Minibinder design against Vibrio ribosome recycling factor

A tryptophan, set in a strand just past an arginine-rich loop, marked the binding site on Vibrio ribosome recycling factor. All structures and binding outcomes described here were computed, and none was measured.

Target sequence: MLSVQLNSFVHRVADKQHVLSLVQACGVSLKRIRRSRHWLLSGEEQNLRQLHQQLSADYYWIQLAIEKQLPAPKATPAEVIAQHPGISALALVDMCGCSLSEARQAIDLAEGFE

Starting 76-residue minibinder: QQQEQENHRLFQYYLDILAEIESSPFRYFMMRIFMQMLSERGMPKELEKMERVARNVREEDQEEEQEEQEEQQQNQ

Here is the predicted structure of the unmutated complex.
């Protein structure tokens, strides 16, 4: 769960309802901070990345705010296995943010290397 | 085409200025100035958009004022 503050949201957006609908469609929450003109955008990393991709250039300031809060891209399972031979599937999920199924598949591929 | 892109840039610039104004009375004054300038320049699309922003800001200011009054009553 990541939080992104959007300063003076309604002052900078002509079509407020369009943005609210788009945010909701991406599975992200956008709510005004009580007693403030600032709004809080809250969501999972993948949903925020989807919102970032779908926002038009008219909302570049929202895209920049999201970019500042997004963590750096995680290493791929193959890259982590190469650096940590014998790593468990659970540790791989934690490091890469992949599913357990994806982690097991990556380990199986690395062990079956020929 | 190029004119529409320039009109959009000017509109966004006005919104950026408004977002930095902390004083509500001064912000409303500047909104009226920008609307007059958009009207004089013959930019009806941007004028309509500014009118929407002004309505949304007014509604939000009313919400903020109500929230402040509620807090004061709870603290009595």
């Amino acid at each position: 769960m990541l939080s992104v503050q959007l300063n003076s949201f309604v002052h900078r957006v002509a079509d407020k309802q369009h943005v609210l609908s788009l945010v909701q469609a991406c599975g992200v929450s956008l709510k005004r901070i009580r007693r403030s003109r600032h709004w809080l955008l809250s969501g999972e990393e993948q949903n925020l990345r989807q919102l970032h991709q779908q926002l038009s250039a008219d909302y570049y300031w929202i895209q920049l705010a999201i970019e500042k809060q997004l963590p750096a891209p995680k290493a791929t399972p193959a890259e982590v296995i190469a650096q940590h031979p014998g790593i468990s599937a659970l540790a791989l999920v934690d490091m890469c943010g992949c599913s357990l199924s994806e982690a097991r598949q990556a380990i199986d591929l690395a062990e079956g290397f020929e | 085409q190029q004119q529409e892109q320039e009109n959009h840039r000017l509109f966004q610039y006005y919104l950026d200025i408004l977002a930095e104004i902390e004083s509500s009375p001064f912000r409303y004054f500047m909104m009226r100035i920008f609307m007059q300038m958009l009207s004089e320049r013959g930019m009806p699309k941007e004028l309509e958009k500014m009118e929407r922003v002004a309505r949304n800001v007014r509604e939000e200011d009313q919400e903020e004022e109500q929230e402040e009054q509620e807090e004061q009553q709870q603290n009595q």

At the start, the binder's third helix hydrogen-bonded to that tryptophan, Trp39, and laid a row of glutamates along target Arg32, Arg34 and Arg35. Its first helix reached target Ser8, Arg12, Ala14 and Asp58, while its second met target His11.

Round 1 made the replacement E22D in a binder loop, which was predicted to leave binding about as it was. Glu22 had only grazed target Arg37, whereas the shorter Asp22 formed a salt bridge with it. The new pairing brought no evident benefit, perhaps because water competes well for charges on a loop. The starting sequence remained the working design.

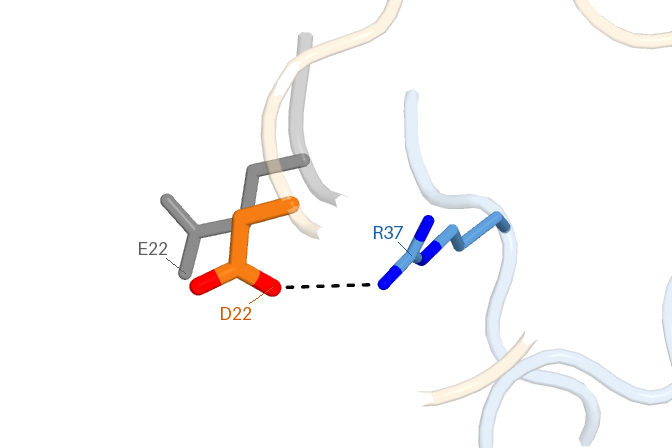
E22D beside target Arg37, with the old side chain in gray, the new one in orange and the target in blue. These views use one predicted model apiece and draw its polar contacts as dashes; the description keeps to bonds found in a majority of the models.

Round 2 combined V53E and E68D in the third helix, and much predicted affinity was lost as a result. Binder Val53 had rested against target His11 and Ala14, and Glu68 against target Arg35. The variant could not be placed reliably, so its contacts were unknown. Burying a charge where valine had fitted was a plausible cause, though the two replacements were not separated.

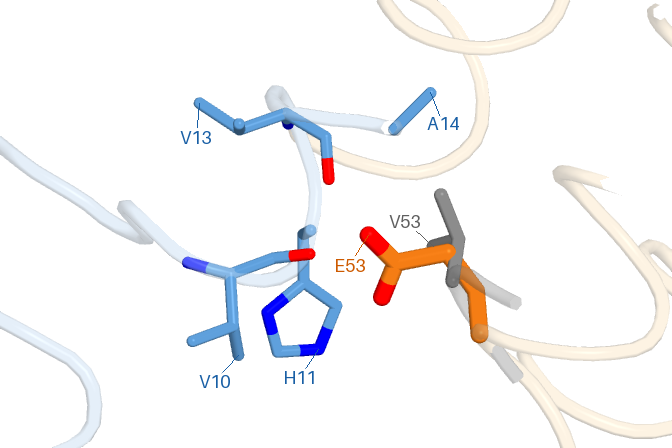
V53E near target Val10, His11, Val13 and Ala14, with the variant laid onto the earlier design's pose.

In round 3, according to the model, E64Q in the third helix probably raised affinity. Gln64 kept the glutamate's packing against target Arg35 and Ser36 but gave up its hydrogen bond to the backbone of target Arg37. The contacts did not explain why the neutral amide did better beside this basic loop. E64Q was carried forward.

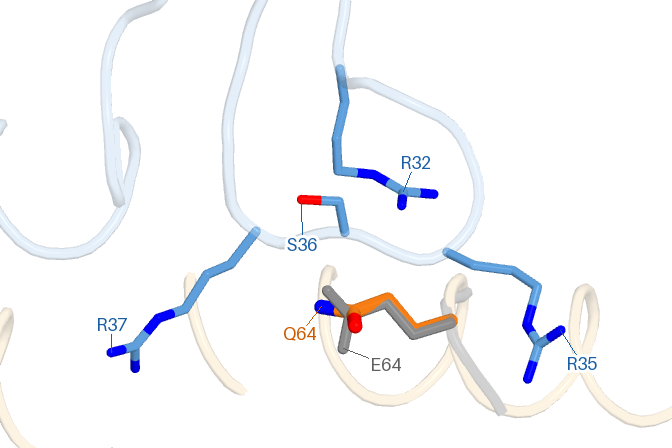
E64Q among target Arg32, Arg35, Ser36 and Arg37.

Round 4 brought H8N, Q12L and E51K, giving a binder predicted to be tighter than the working design. On the first helix, Asn8 preserved the histidine's hydrogen bond to target Asp58, and Leu12 settled against that aspartate, which Gln12 had hardly reached. Position 51, on the third helix, had no lasting target contact with either charge, while binder Glu67 added packing against target Arg35. A closer fit around Asp58 may have helped, but the credit belonged to the set, and all three were kept.

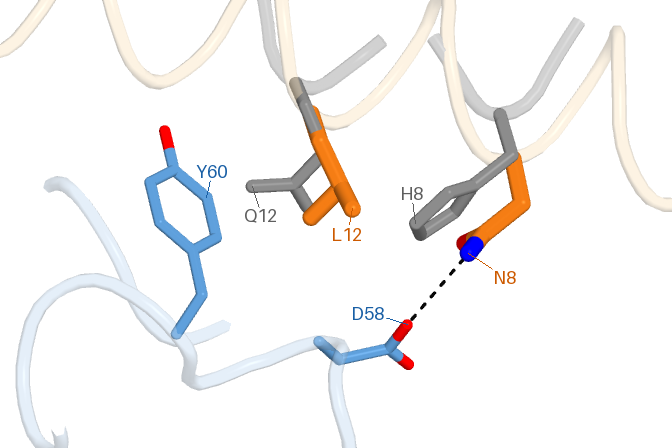
H8N and Q12L near target Asp58 and Tyr60.

The binder of round 5, carrying E22Q and E67I, was predicted to fall far short of the working design. In the loop, Gln22 turned a faint contact with target Arg37 into a hydrogen bond. On the third helix, Glu67 had formed a salt bridge with target Arg32, lain against Arg34 and Arg35, and hydrogen-bonded to the Arg35 backbone; Ile67 merely brushed Arg34. Binder Glu70 also lost its salt bridge. Removing a carboxylate from the middle of this polar network seemed the likelier cause.

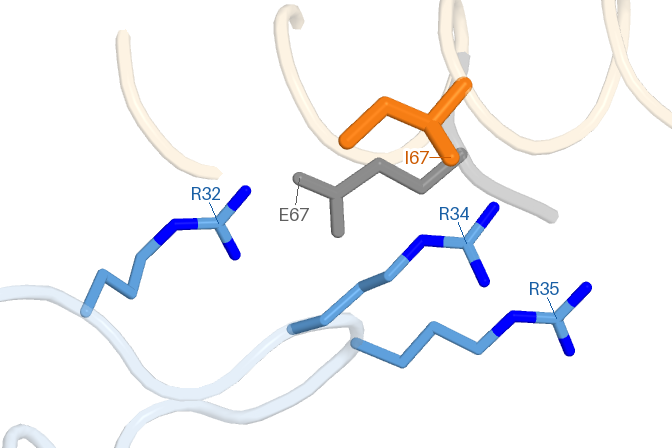
E67I facing target Arg32, Arg34 and Arg35.

Round 6 placed D16S and L18I in the first helix, which strengthened predicted binding. Asp16 had made a salt bridge with target Arg12 and a hydrogen bond with target Tyr60, while Ser16 only skimmed Arg12. Binder position 18 had marginal contact with target His11 before and after. These contacts did not account for the gain, and both replacements entered the working design.

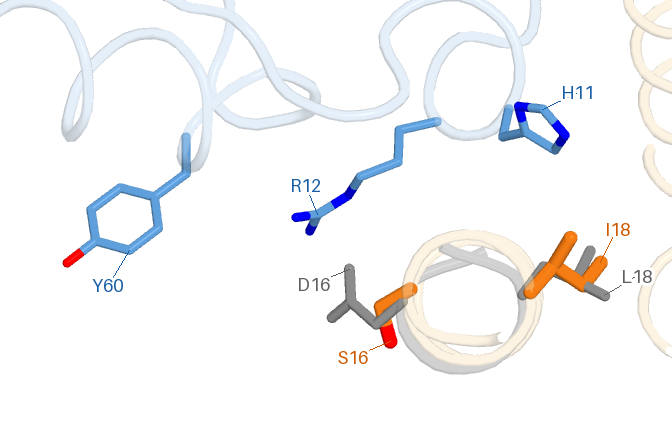
D16S and L18I with target His11, Arg12 and Tyr60.

As a result of L15F and A19L in round 7, modelled affinity dropped sharply. Both original first-helix residues had leaned on target Arg12, and the Ala19 backbone had hydrogen-bonded to target Ser8 and Arg37. Phe15 found no stable partner, and Leu19 lay against target His11 instead. Binder Asn8, Phe11 and Leu12 lost their contacts too, suggesting that the added bulk had displaced the helix.

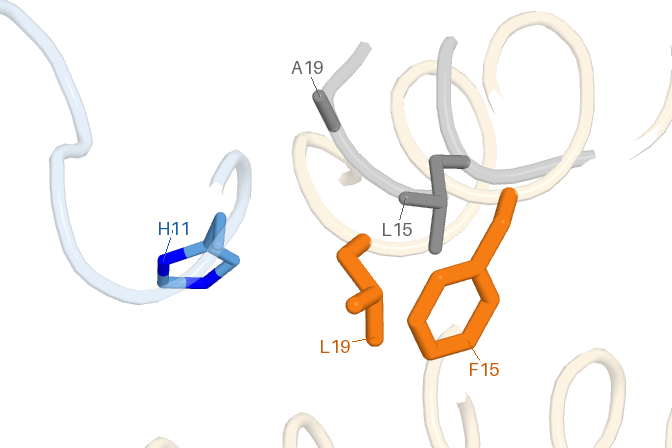
A19L and L15F near target His11, with the old binder laid onto the new pose.

Round 8 tried N8H and V57Q, which by the model's estimate lowered affinity greatly. On the first helix, His8 kept the hydrogen bond to target Asp58 and added packing. On the third, Gln57 stayed against target His11, as valine had, and added a hydrogen bond. However, binder Leu12, Leu15 and Val53 came away from target Asp58, Arg12 and Ala14, respectively. The new contacts apparently did not repay that lost packing.

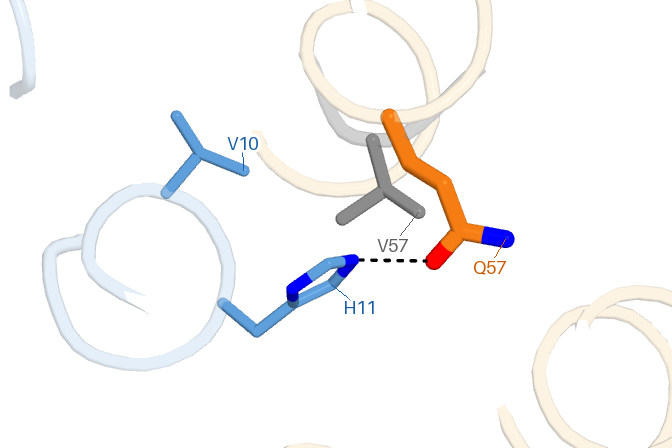
V57Q beside target Val10 and His11.

With E60D alone, the round 9 binder was computed to be looser than the working design. Glu60, on the third helix, had packed against target Val10 and Arg32 and hydrogen-bonded to Trp39. Asp60 kept the Val10 contact and formed a salt bridge with Arg32, but lost the bond to the tryptophan. Since the charge was unchanged, glutamate's extra methylene probably mattered for reaching the indole NH.

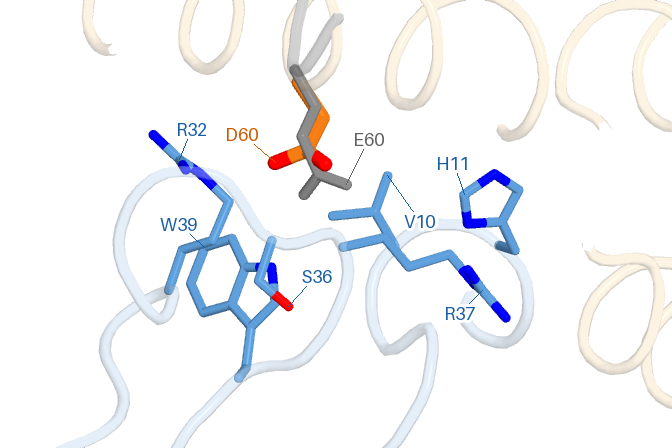
E60D amid target Val10, Arg32, Trp39 and neighboring residues.

Round 10's binder, bearing A19M and E70D, underperformed the working design by a wide margin in predicted binding. Met19 still lay against target Arg12 and kept the backbone bond to Arg37, but lost the one to Ser8. On the third helix, Asp70 scarcely reached target Arg34, with which Glu70 had formed a salt bridge. Crowding at one position, too short a reach at the other, or both could have been responsible.

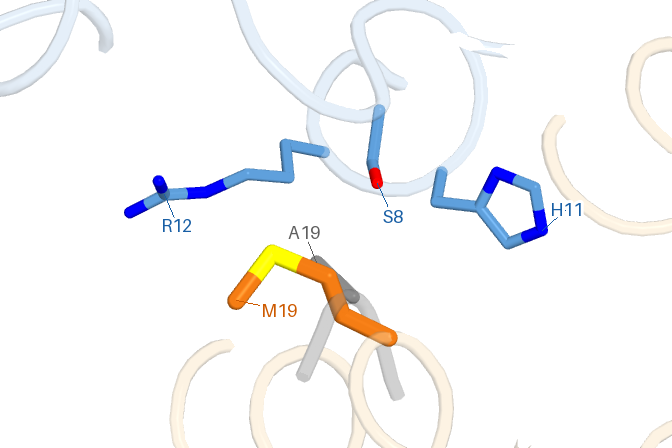
A19M with target Ser8, His11 and Arg12.

Round 11 introduced L12M, V57L and E71D, which greatly weakened predicted binding. Met12 traded leucine's packing against target Asp58 for glancing contacts with it and Arg12. On the third helix, Leu57 touched target Val10 as well as His11. Asp71 formed salt bridges with both target Arg34 and Arg35, but no longer lay along Arg35 as glutamate had. Lost packing may have outweighed the added contacts, though no single replacement could be blamed.

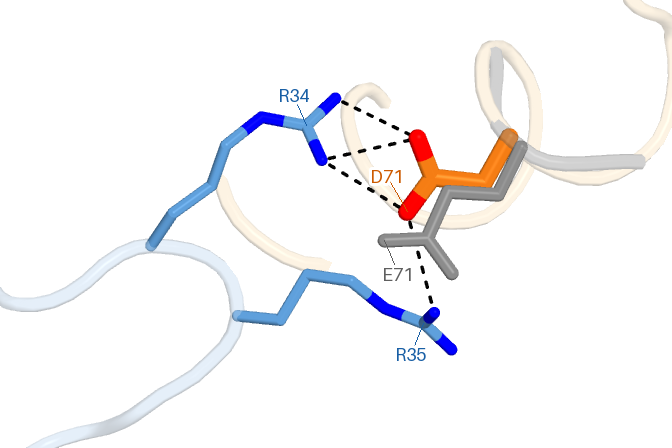
E71D next to target Arg34 and Arg35.

As a result of F11L in round 12, predicted affinity was neither clearly gained nor lost. Phe11, on the first helix, had covered target Ala14, while the smaller Leu11 made no persistent contact. Meanwhile binder Ile18 closed against target His11, and binder Arg52 hydrogen-bonded to the Ala14 backbone. Either these compensated or the ring had contributed little. Phe11 stayed.

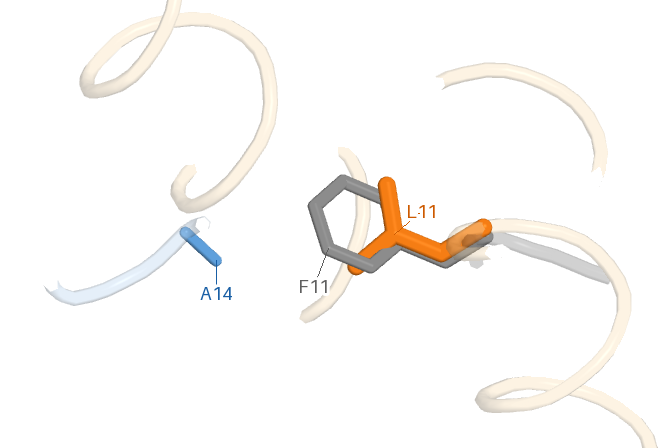
F11L near target Ala14.

Round 13 paired L12K with A19Y, and the model indicated that they probably lowered affinity. Lys12 retained the packing against target Asp58 and added a salt bridge. Tyr19 spread over target His11 and Arg12 and hydrogen-bonded to the latter. Yet alanine's backbone bond to target Ser8 was gone, and binder Leu15 left Arg12, again suggesting that a large residue at position 19 disturbed the seating of the helix.

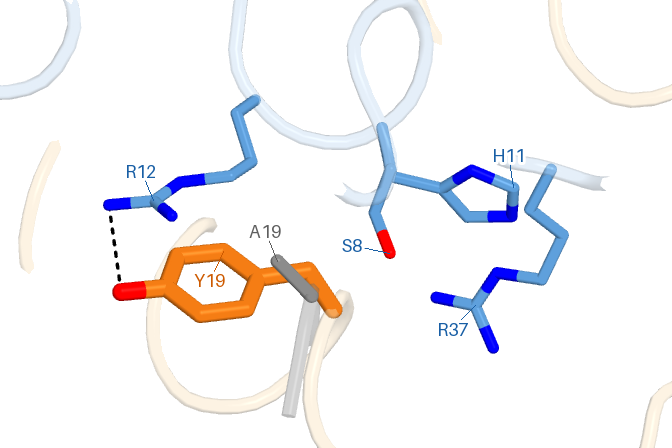
A19Y among target Ser8, His11, Arg12 and Arg37.

With L15V and R52E, the round 14 binder was expected to be far looser than the working design. Val15 still met target Arg12, and Glu52, on the third helix, pressed against target Ala14, which arginine had only grazed. Binder Ala19 lost its bond to target Ser8. The shorter, beta-branched valine, a poorer helix former, may have shifted the first helix, but the charge reversal could also have contributed.

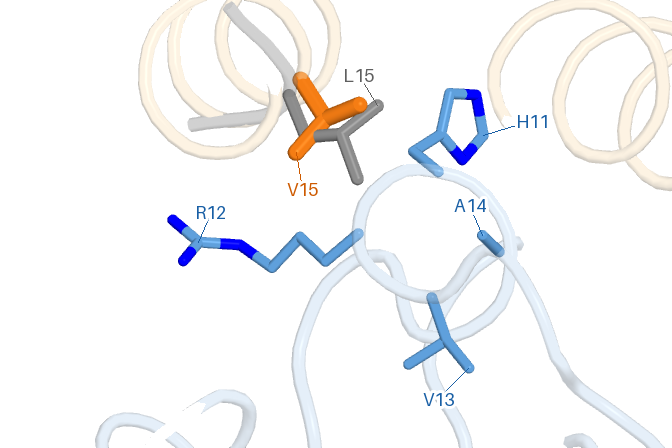
L15V alongside target His11, Arg12, Val13 and Ala14.

In round 15, the binder carrying F26M and Q36M outperformed the working design in predicted binding. Neither of these second-helix positions had a sustained target contact before or after, so the interface offered no explanation. An effect on the binder's own packing was possible. Both methionines were kept.

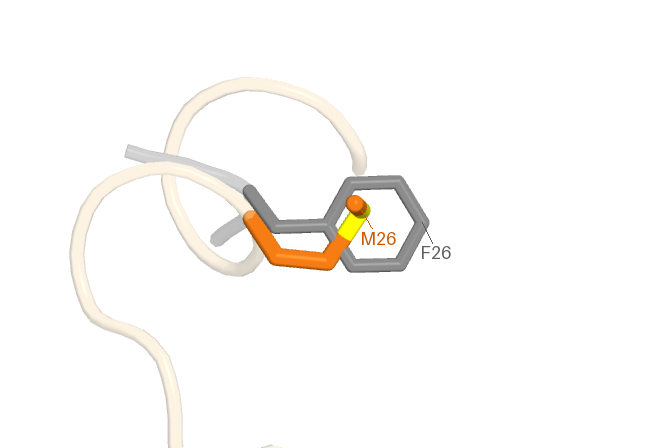
F26M in the binder, with no target residue close enough to be drawn.

Round 16 made E22L and E68M, which were predicted to weaken binding severely. Loop residue Glu22 by then held a salt bridge with target Arg37, which Leu22 hardly touched. On the third helix, Met68 lay against target Arg35 as glutamate had. Removing two negative charges beside the arginine-rich loop probably cost electrostatic attraction, and neither replacement was kept.

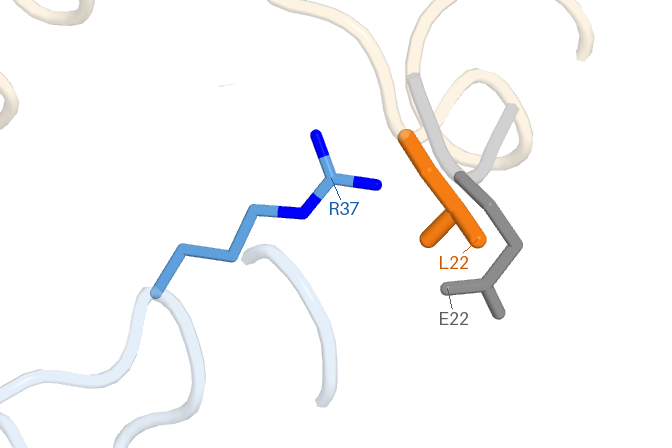
E22L beside target Arg37.

The best design overall came from round 15. It carried H8N, Q12L, D16S, L18I, F26M, Q36M, E51K and E64Q, and was predicted to bind far better than the start, with a confidently modelled interface.

Final sequence: QQQEQENNRLFLYYLSIIAEIESSPMRYFMMRIFMMMLSERGMPKELEKMKRVARNVREEDQEQEQEEQEEQQQNQ

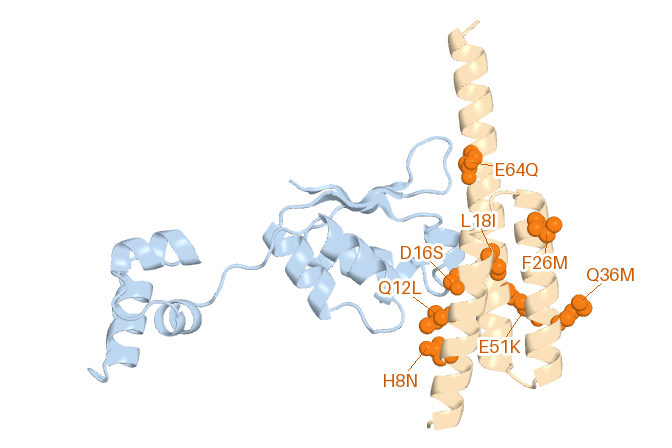
The whole final complex, with the target in pale blue, the binder in pale orange and side chains that differ from the start as orange spheres.

For this target, the predictions favored long acidic side chains on the binder's third helix: Glu60 reaching target Trp39, and Glu63, Glu67, Glu68, Glu70 and Glu71 lining target Arg32, Arg34 and Arg35. Position 64 was the exception, preferring glutamine, while either acid served at loop position 22 opposite target Arg37. Elsewhere they favored a close, mostly nonpolar fit, with binder Val53 and Val57 over target Val10, His11 and Ala14, binder Leu15 and a small Ala19 against target Arg12, and binder Asn8 and Leu12 at target Asp58. Binder position 11 tolerated leucine.

The predictions disfavored binders that enlarged Ala19, resized Leu15, replaced either valine, shortened the third helix's interface glutamates or exchanged arginine-facing acids for hydrophobic residues. Apart from E60D, those warnings rested on combined replacements. An added salt bridge or hydrogen bond was repeatedly not enough to improve predicted binding when existing contacts were given up.